Exploring a nanobody interface with a TRAM domain protein

Our starting design is a 126-residue nanobody that sits with its CDR3 loop along a strand of the target, a TRAM domain-containing protein from a Candidatus Rokubacteria bacterium.

The target: MGTEAVHREGHVPARAITGRSRRLRALGHRKNLAFRQRLLGTAQEVLVLGTRDRVTGRLTGLTGNYVDVTFDGPDTLIGRLAMVRITAVHAKATDGERMP

The starting nanobody: QVQLQESGGGLVQAGGSLTLSCAVSGLSLSRLSVGWFRQAPGKEREFVAAIYGSGGTTYYTDSVKGRFTISRDNAKNTVFLQMNSLKPEDTAVYYCAAREDEDGLVYILGSHFDYWGQGTQVTVSS

Co-folded model of the target and the binder:
């Protein structure tokens, strides 16, 4: 814990960060699908990220548990918190609808 | 080509039970995910329950959990919605809907479903 805390707070070589990040993402994807499926139909608070998907034009929101949720919404939501209901879960994506 | 036919609707007293059926033709039920939607007068159509894929994962909207059960009988190519402890707010036209199965995919919007039945009326009197 102490060594990891130092790495989280201090400068870490780019290669080491990339390798650890890849392993955590792979583990997250396998367990994440089952977790995301359980969110179907629920309302989630998300932080709306600053860029739209280039192909679909949709926004992405990040939940407190680091799930990326894609949804339609106006640019005025960018950088704000929004409520999104989870409407579909795919192997590599989670879709939602903005709630008022 | 794929066709869905609902049956089993009717008039029932609050607290009563009904079983809806959705007979599927044109494709084996084992290749389909099937859901039930309902629409009350003056309201938007809403998701009720679904059974996804060959593994039979089920999902229910919160207002029907514990009261409704979705099931399938592949030999009869039929999906059932058992509705218990019915309430006046369950009054609606009930639609079955289907989509070809994709492993791991779960969804609740009407736009996610490709095939639709014509609906069956359920009326729950107080």
């Amino acid at each position: 814990m102490g060594t990891e805390a130092v790495h989280r707070e201090g400068h870490v070589p780019a290669r080491a960060i990339t390798g650890r990040s890849r392993r955590l993402r792979a583990l997250g994807h396998r367990k994440n699908l089952a977790f995301r499926q359980r969110l179907l139909g629920t309302a989630q608070e998300v932080l709306v990220l600053g860029t739209r998907d280039r192909v679909t034009g949709r926004l992405t929101g990040l939940t407190g548990n680091y799930v990326d949720v894609t949804f339609d919404g106006p640019d005025t939501l960018i950088g704000r918190l929004a409520m999104v209901r989870i409407t579909a879960v795919h192997a590599k994506a989670t879709d939602g609808e903005r709630m008022p | 080509q794929v066709q869905l036919q609902e049956s089993g609707g009717g008039l029932v007293q609050a607290g009563g039970s009904l079983t809806l059926s959705c007979a599927v033709s044109g494709l084996s039920l084992s290749r389909l995910s099937v859901g039930w939607f309902r629409q009350a007068p003056g309201k938007e159509r809403e998701f009720v329950a679904a059974i996804y894929g060959s593994g039979g994962t089920t999902y229910y909207t919160d207002s029907v959990k514990g009261r409704f059960t979705i099931s399938r009988d592949n030999a009869k190519n039929t999906v059932f919605l058992q509705m218990n402890s019915l309430k006046p707010e369950d009054t609606a036209v009930y639609y079955c809907a289907a989509r070809e199965d994709e492993d791991g995919l779960v969804y609740i919007l009407g736009s996610h479903f490709d095939y639709w039945g014509q609906g069956t009326q359920v009326t729950v009197s107080s």

Numbering runs sequentially along each chain rather than following an antibody scheme. The nanobody's Val106 and Ile108 form backbone hydrogen bonds with target Val89 and Thr87, and both lean against target Leu40, as does Tyr59 from CDR2. All structures and binding outcomes here are computational estimates, and none has been measured. Mutations are always in the nanobody, and each candidate is built from and compared with the current lead, initially this design.

1. We begin with valine in place of Gly104, whose backbone hydrogen-bonds to target Gln37, and leucine in place of Ile108, which contacts target Leu40 and Thr87. Predicted binding is sharply reduced. No reliable pose emerges, and either mutation could be responsible.

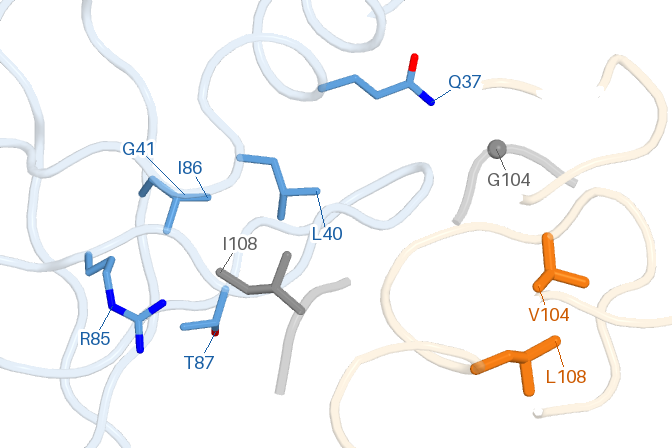
Val104 and Leu108 overlaid on the lead's pose near target Gln37, Leu40 and Thr87, with old side chains gray, new ones orange and target residues blue. Here and below, any dashes link polar atoms that lie close in one sampled model; some don't hold up in repeat predictions, and the text doesn't count them.

2. Next comes glycine in place of Leu109, which rests on target Thr87 and Glu97. This is predicted to be very damaging. The model finds no convincing pose, perhaps because glycine removes the side-chain packing and loosens the loop.

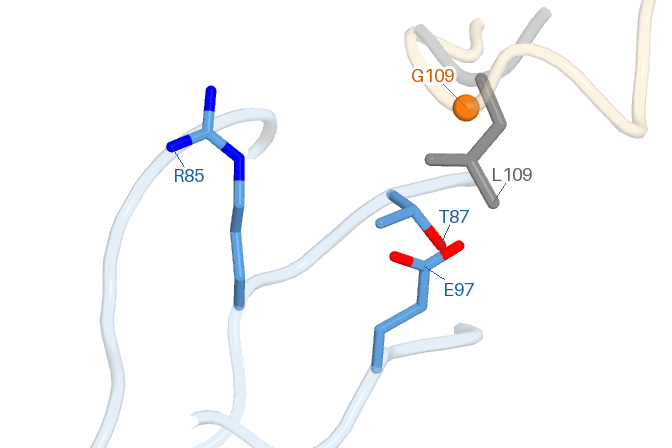
Gly109 with target Thr87 and Glu97.

3. Now consider tyrosine in place of Leu105, which lies against target His90. Predicted binding is improved, and this becomes the current lead. Tyr105 touches the same histidine, and its flat ring plausibly fits there better than a branched chain.

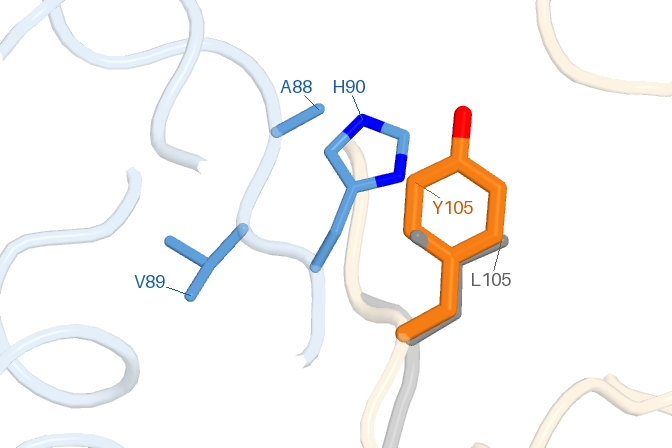
Tyr105 with target His90.

4. This candidate has histidine in place of Tyr105, the partner of target His90. The swap is predicted to be severely damaging. His105 keeps the contact and even adds a hydrogen bond to His90, which may not repay the cost of shielding a more polar ring from water.

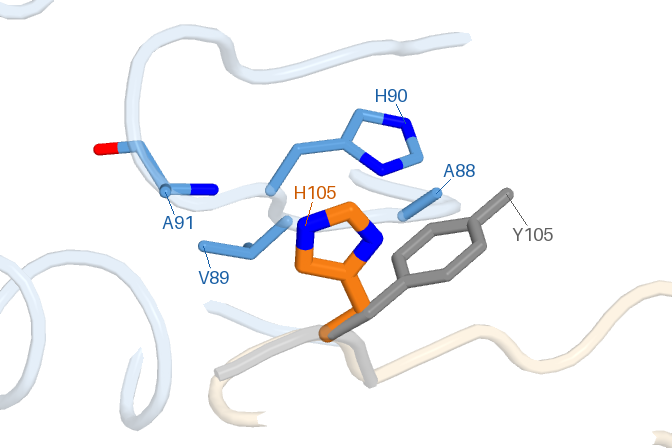
His105 with target His90.

5. We take phenylalanine in place of Tyr52, which only grazes target Leu40, and phenylalanine in place of Tyr105, against target His90. The pair is predicted to be advantageous, and the current lead now carries both. Each ring loses a hydroxyl but keeps its partner, so the contacts do not explain the gain or tell us which mutation supplies it.

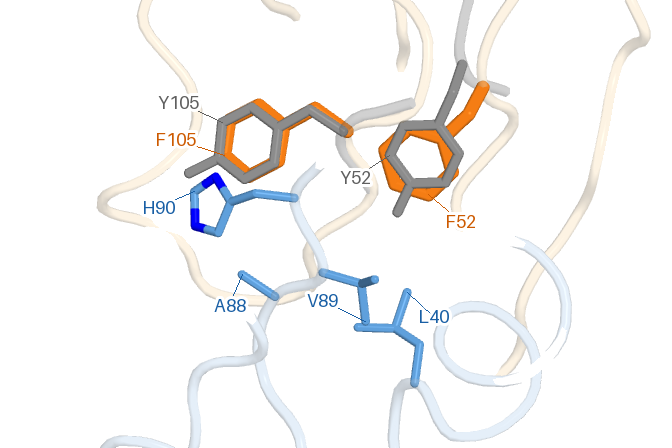
Phe52 and Phe105 with target Leu40 and His90.

6. Here we have serine in place of Gly104, bonded to target Gln37, and aspartate in place of Tyr107, which covers target Ala88. Predicted binding falls steeply, with no dependable pose. A charge is a poor substitute for a ring over alanine, although the serine may also contribute.

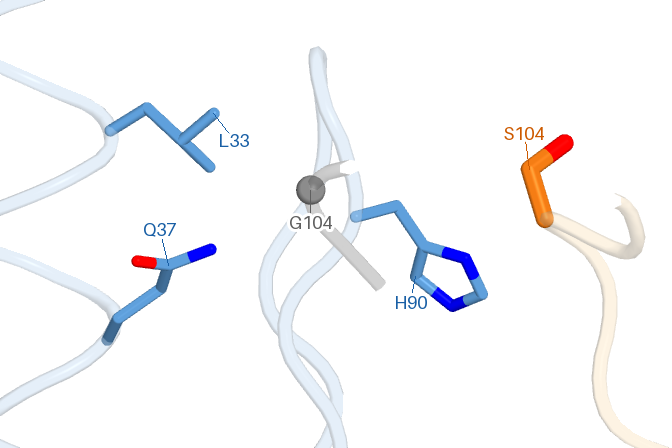
Ser104 overlaid on the lead's pose near target Leu33 and Gln37.

7. Consider leucine in place of Gly104, again at target Gln37, with threonine in place of His112, which now just brushes target Thr87 and Ala88. The combination is predicted to be highly damaging. No pose is trustworthy, and His112's marginal contact makes the glycine mutation the likelier cause.

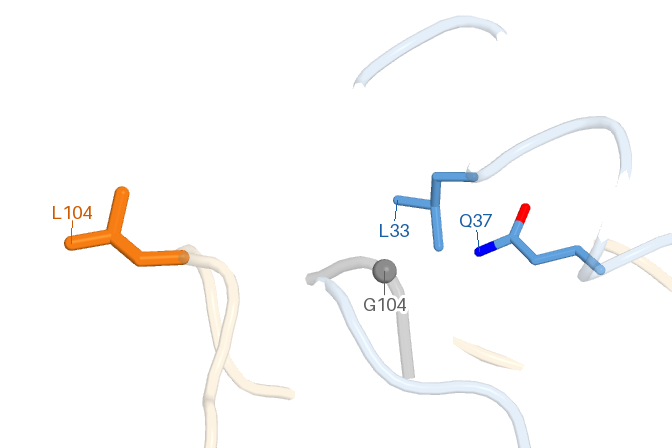
Leu104 overlaid on the lead's pose near target Leu33 and Gln37.

8. Next is phenylalanine in place of Tyr59, with glutamine in place of Gly104. In the current lead, Tyr59 contacts target Gln37 and Leu40 and hydrogen-bonds to Gln37's backbone, while Gly104 has its own bond to Gln37. Predicted binding is reduced. Phe59 still touches both partners and Gln104 reaches target Leu33 and Ala91, but both hydrogen bonds disappear, which probably outweighs the added packing.

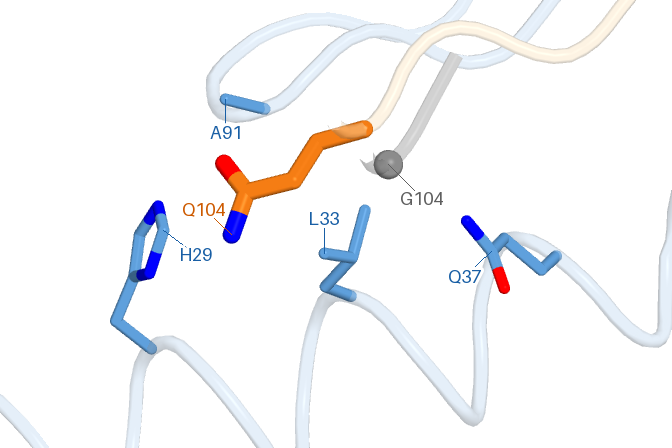
Gln104 with target Leu33, Gln37 and Ala91.

9. We turn to histidine in place of Val106, which nestles among target Gln37, Leu40 and Val89, and asparagine in place of Ile108, against target Leu40 and Thr87. Together they are predicted to be very damaging. The model cannot place the nanobody reliably, plausibly because two polar groups now face a largely nonpolar patch.

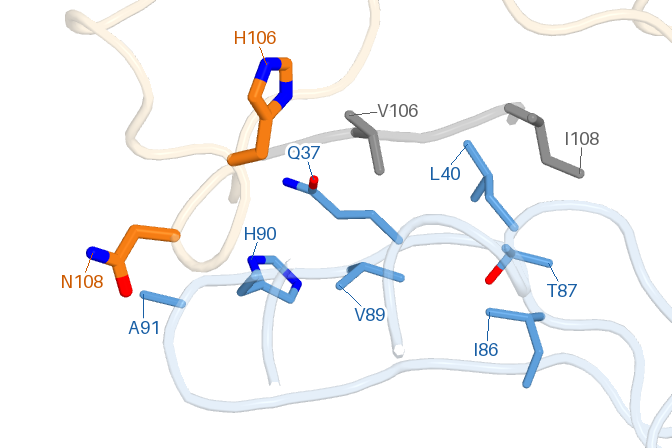
His106 and Asn108 overlaid on the lead's pose near target Leu40, Thr87 and Val89.

10. Now we pair methionine in place of Val106 with asparagine in place of Ile108, altering the same two contacts with target Leu40. Predicted binding is greatly reduced, again without a credible pose. Keeping position 106 nonpolar is not enough, so the asparagine may be at fault, though methionine could also fit poorly.

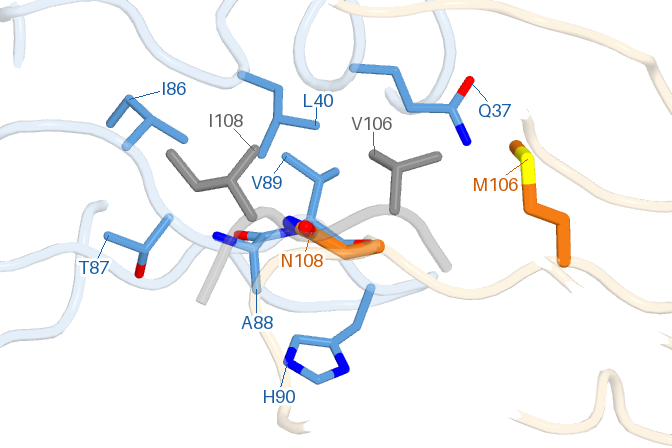
Met106 and Asn108 overlaid on the lead's pose near target Leu40, Thr87 and Val89.

11. This candidate combines aspartate in place of Val106, beside target Leu40 and Val89, with serine in place of His112, at the fringe of target Thr87 and Ala88. The result is predicted to be severely damaging. No pose is dependable; burying a charge among nonpolar residues is a likely cost, but it is not tested alone.

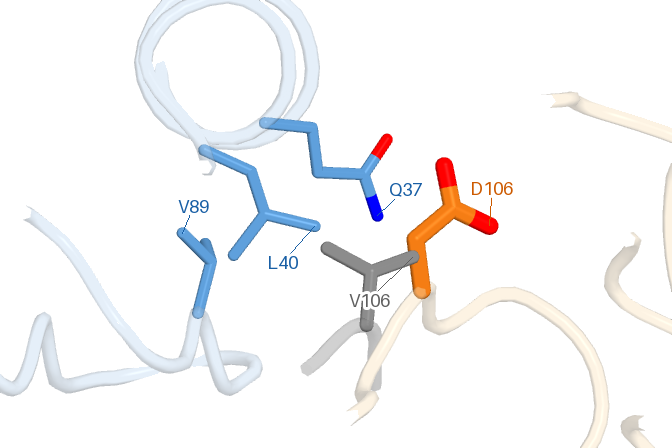
Asp106 overlaid on the lead's pose near target Gln37, Leu40 and Val89.

12. Take tyrosine in place of Gly104, with its backbone bond to target Gln37. Predicted binding drops sharply, and no convincing pose remains. This isolates the position and suggests that the loop needs glycine's small size or backbone freedom to make that bond.

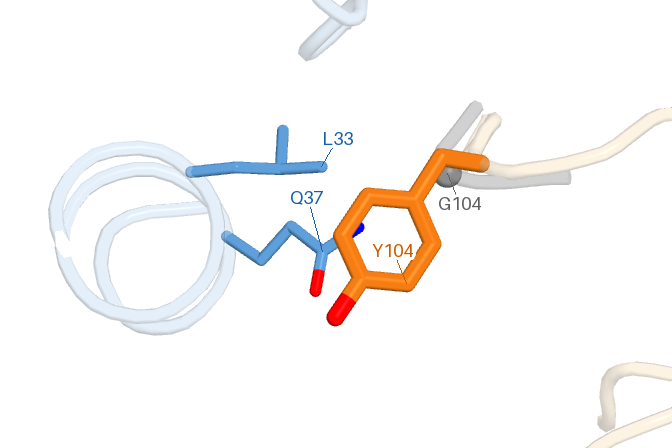
Tyr104 overlaid on the lead's pose near target Leu33 and Gln37.

13. We combine tyrosine in place of Gly104, at target Gln37, with isoleucine in place of Val106, against target Gln37, Leu40 and Val89. This is predicted to be very damaging, leaving the pose uncertain. Tyrosine does as much alone, so we learn little about isoleucine.

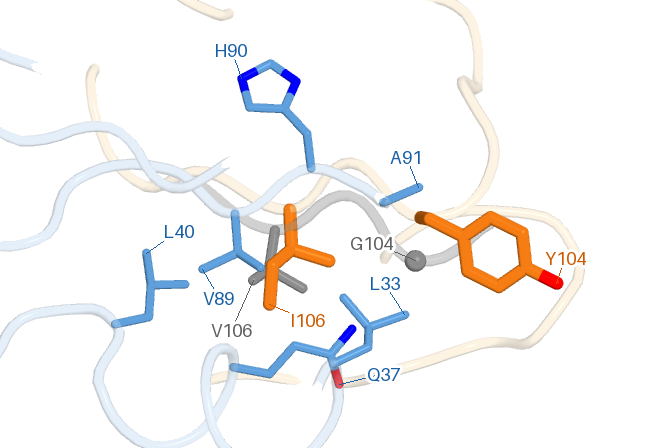
Tyr104 and Ile106 with target Gln37, Leu40 and Val89.

14. Back at target His90, we try glutamate in place of Phe105. Predicted binding is reduced. Glu105 touches and hydrogen-bonds to His90, but the nanobody's Tyr59 loses its bond and packing with target Gln37. A local polar gain seems to come at a cost elsewhere.

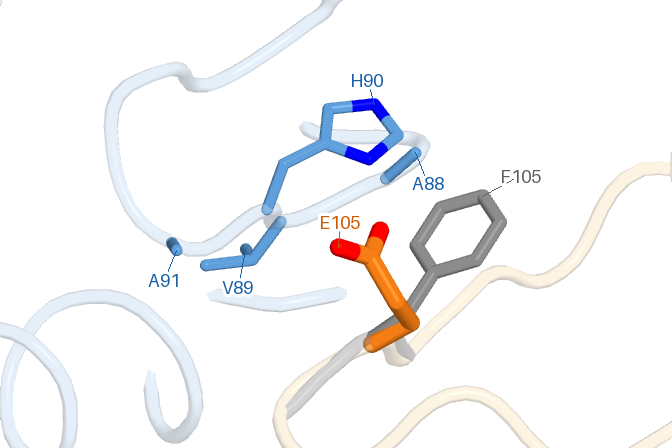
Glu105 with target His90.

15. Now comes tyrosine in place of Phe105, against target His90. The mutation is predicted to be tolerated, with binding essentially unchanged, and the current lead stays. Tyr105 touches target Val89 as well as His90. Since the hydroxyl matters little here, the gain in candidate 5 may owe more to Phe52.

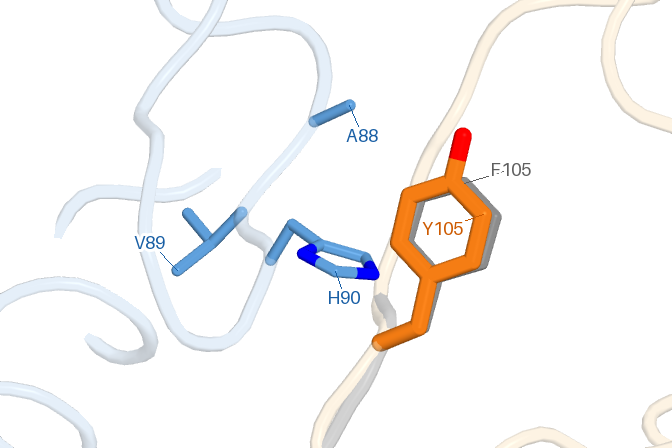
Tyr105 with target Val89 and His90.

16. Next we have serine in place of Ile108, which contacts target Leu40 and pairs with the backbone of target Thr87. Predicted binding is much reduced, with no reliable pose. Serine could make the same backbone bond, so isoleucine's nonpolar bulk and preference for strand geometry probably matter.

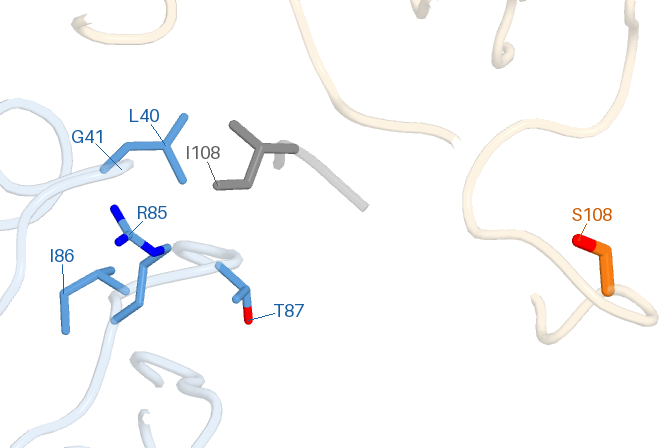
Ser108 overlaid on the lead's pose near target Leu40 and Thr87.

17. This candidate has serine in place of Leu109, on target Thr87 and Glu97, and threonine in place of His112, which skims target Thr87 and Ala88. The pair is predicted to be highly damaging. The pose becomes uncertain, as with glycine at 109, consistent with a need for leucine's packing, although the threonine may share the blame.

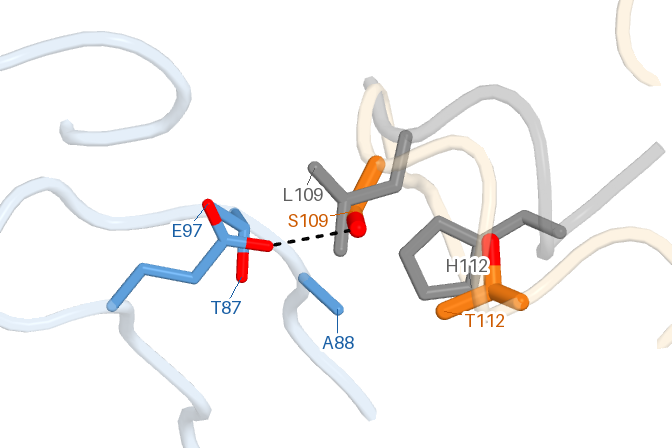
Ser109 and Thr112 with target Thr87, Ala88 and Glu97.

18. Consider leucine in place of Phe105, restoring the original partner of target His90. Predicted binding is reduced. Leu105 still touches the histidine, which supports the idea that a large, mostly nonpolar ring makes the better contact.

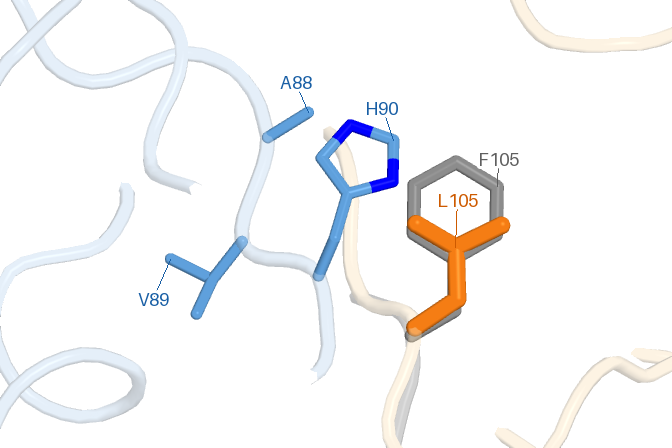
Leu105 with target His90.

19. We try arginine in place of Ile108, against target Leu40 and Thr87. This is predicted to be severely damaging, and no credible pose emerges. A long, charged chain probably suits this patch poorly, and nearby target Arg85 could repel it.

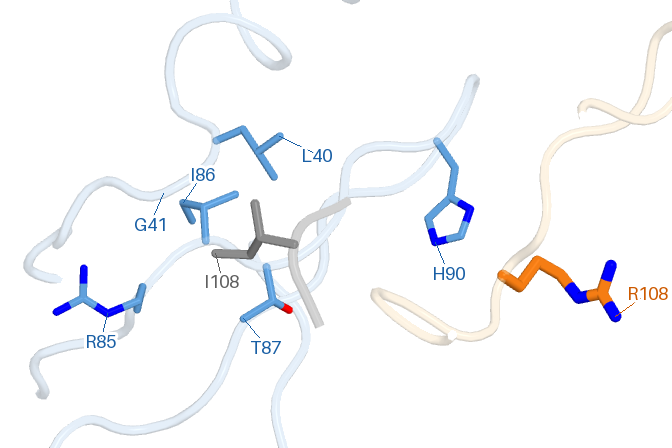
Arg108 overlaid on the lead's pose near target Leu40, Arg85 and Thr87.

The best design overall is candidate 5, with phenylalanine in place of both Tyr52 and Leu105. Its predicted binding is greatly improved over the start, though the modelled interface is only moderately confident.

Its sequence: QVQLQESGGGLVQAGGSLTLSCAVSGLSLSRLSVGWFRQAPGKEREFVAAIFGSGGTTYYTDSVKGRFTISRDNAKNTVFLQMNSLKPEDTAVYYCAAREDEDGFVYILGSHFDYWGQGTQVTVSS

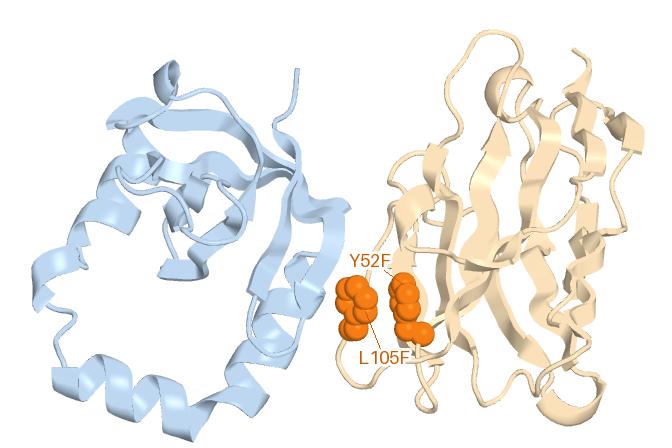
The final complex, with the target pale blue, the nanobody pale orange and the side chains that differ from the start as orange spheres.

So what does this target want? The predictions favor a loop that pairs with the backbone of target Thr87 and Val89, with the nanobody's nonpolar, branched Val106 and Ile108 against target Leu40. They favor Gly104 bonding to target Gln37, phenylalanine or tyrosine at 105 against target His90, and Leu109 over target Thr87 and Glu97. Tyr59 at target Gln37, Tyr107 over target Ala88 and Phe52 near target Leu40 also look worth keeping, on less direct evidence. The predictions disfavor adding a side chain at 104, shrinking 109, putting polar or charged groups at 106 or 108, and trading the large ring at 105 for a hydrogen bond.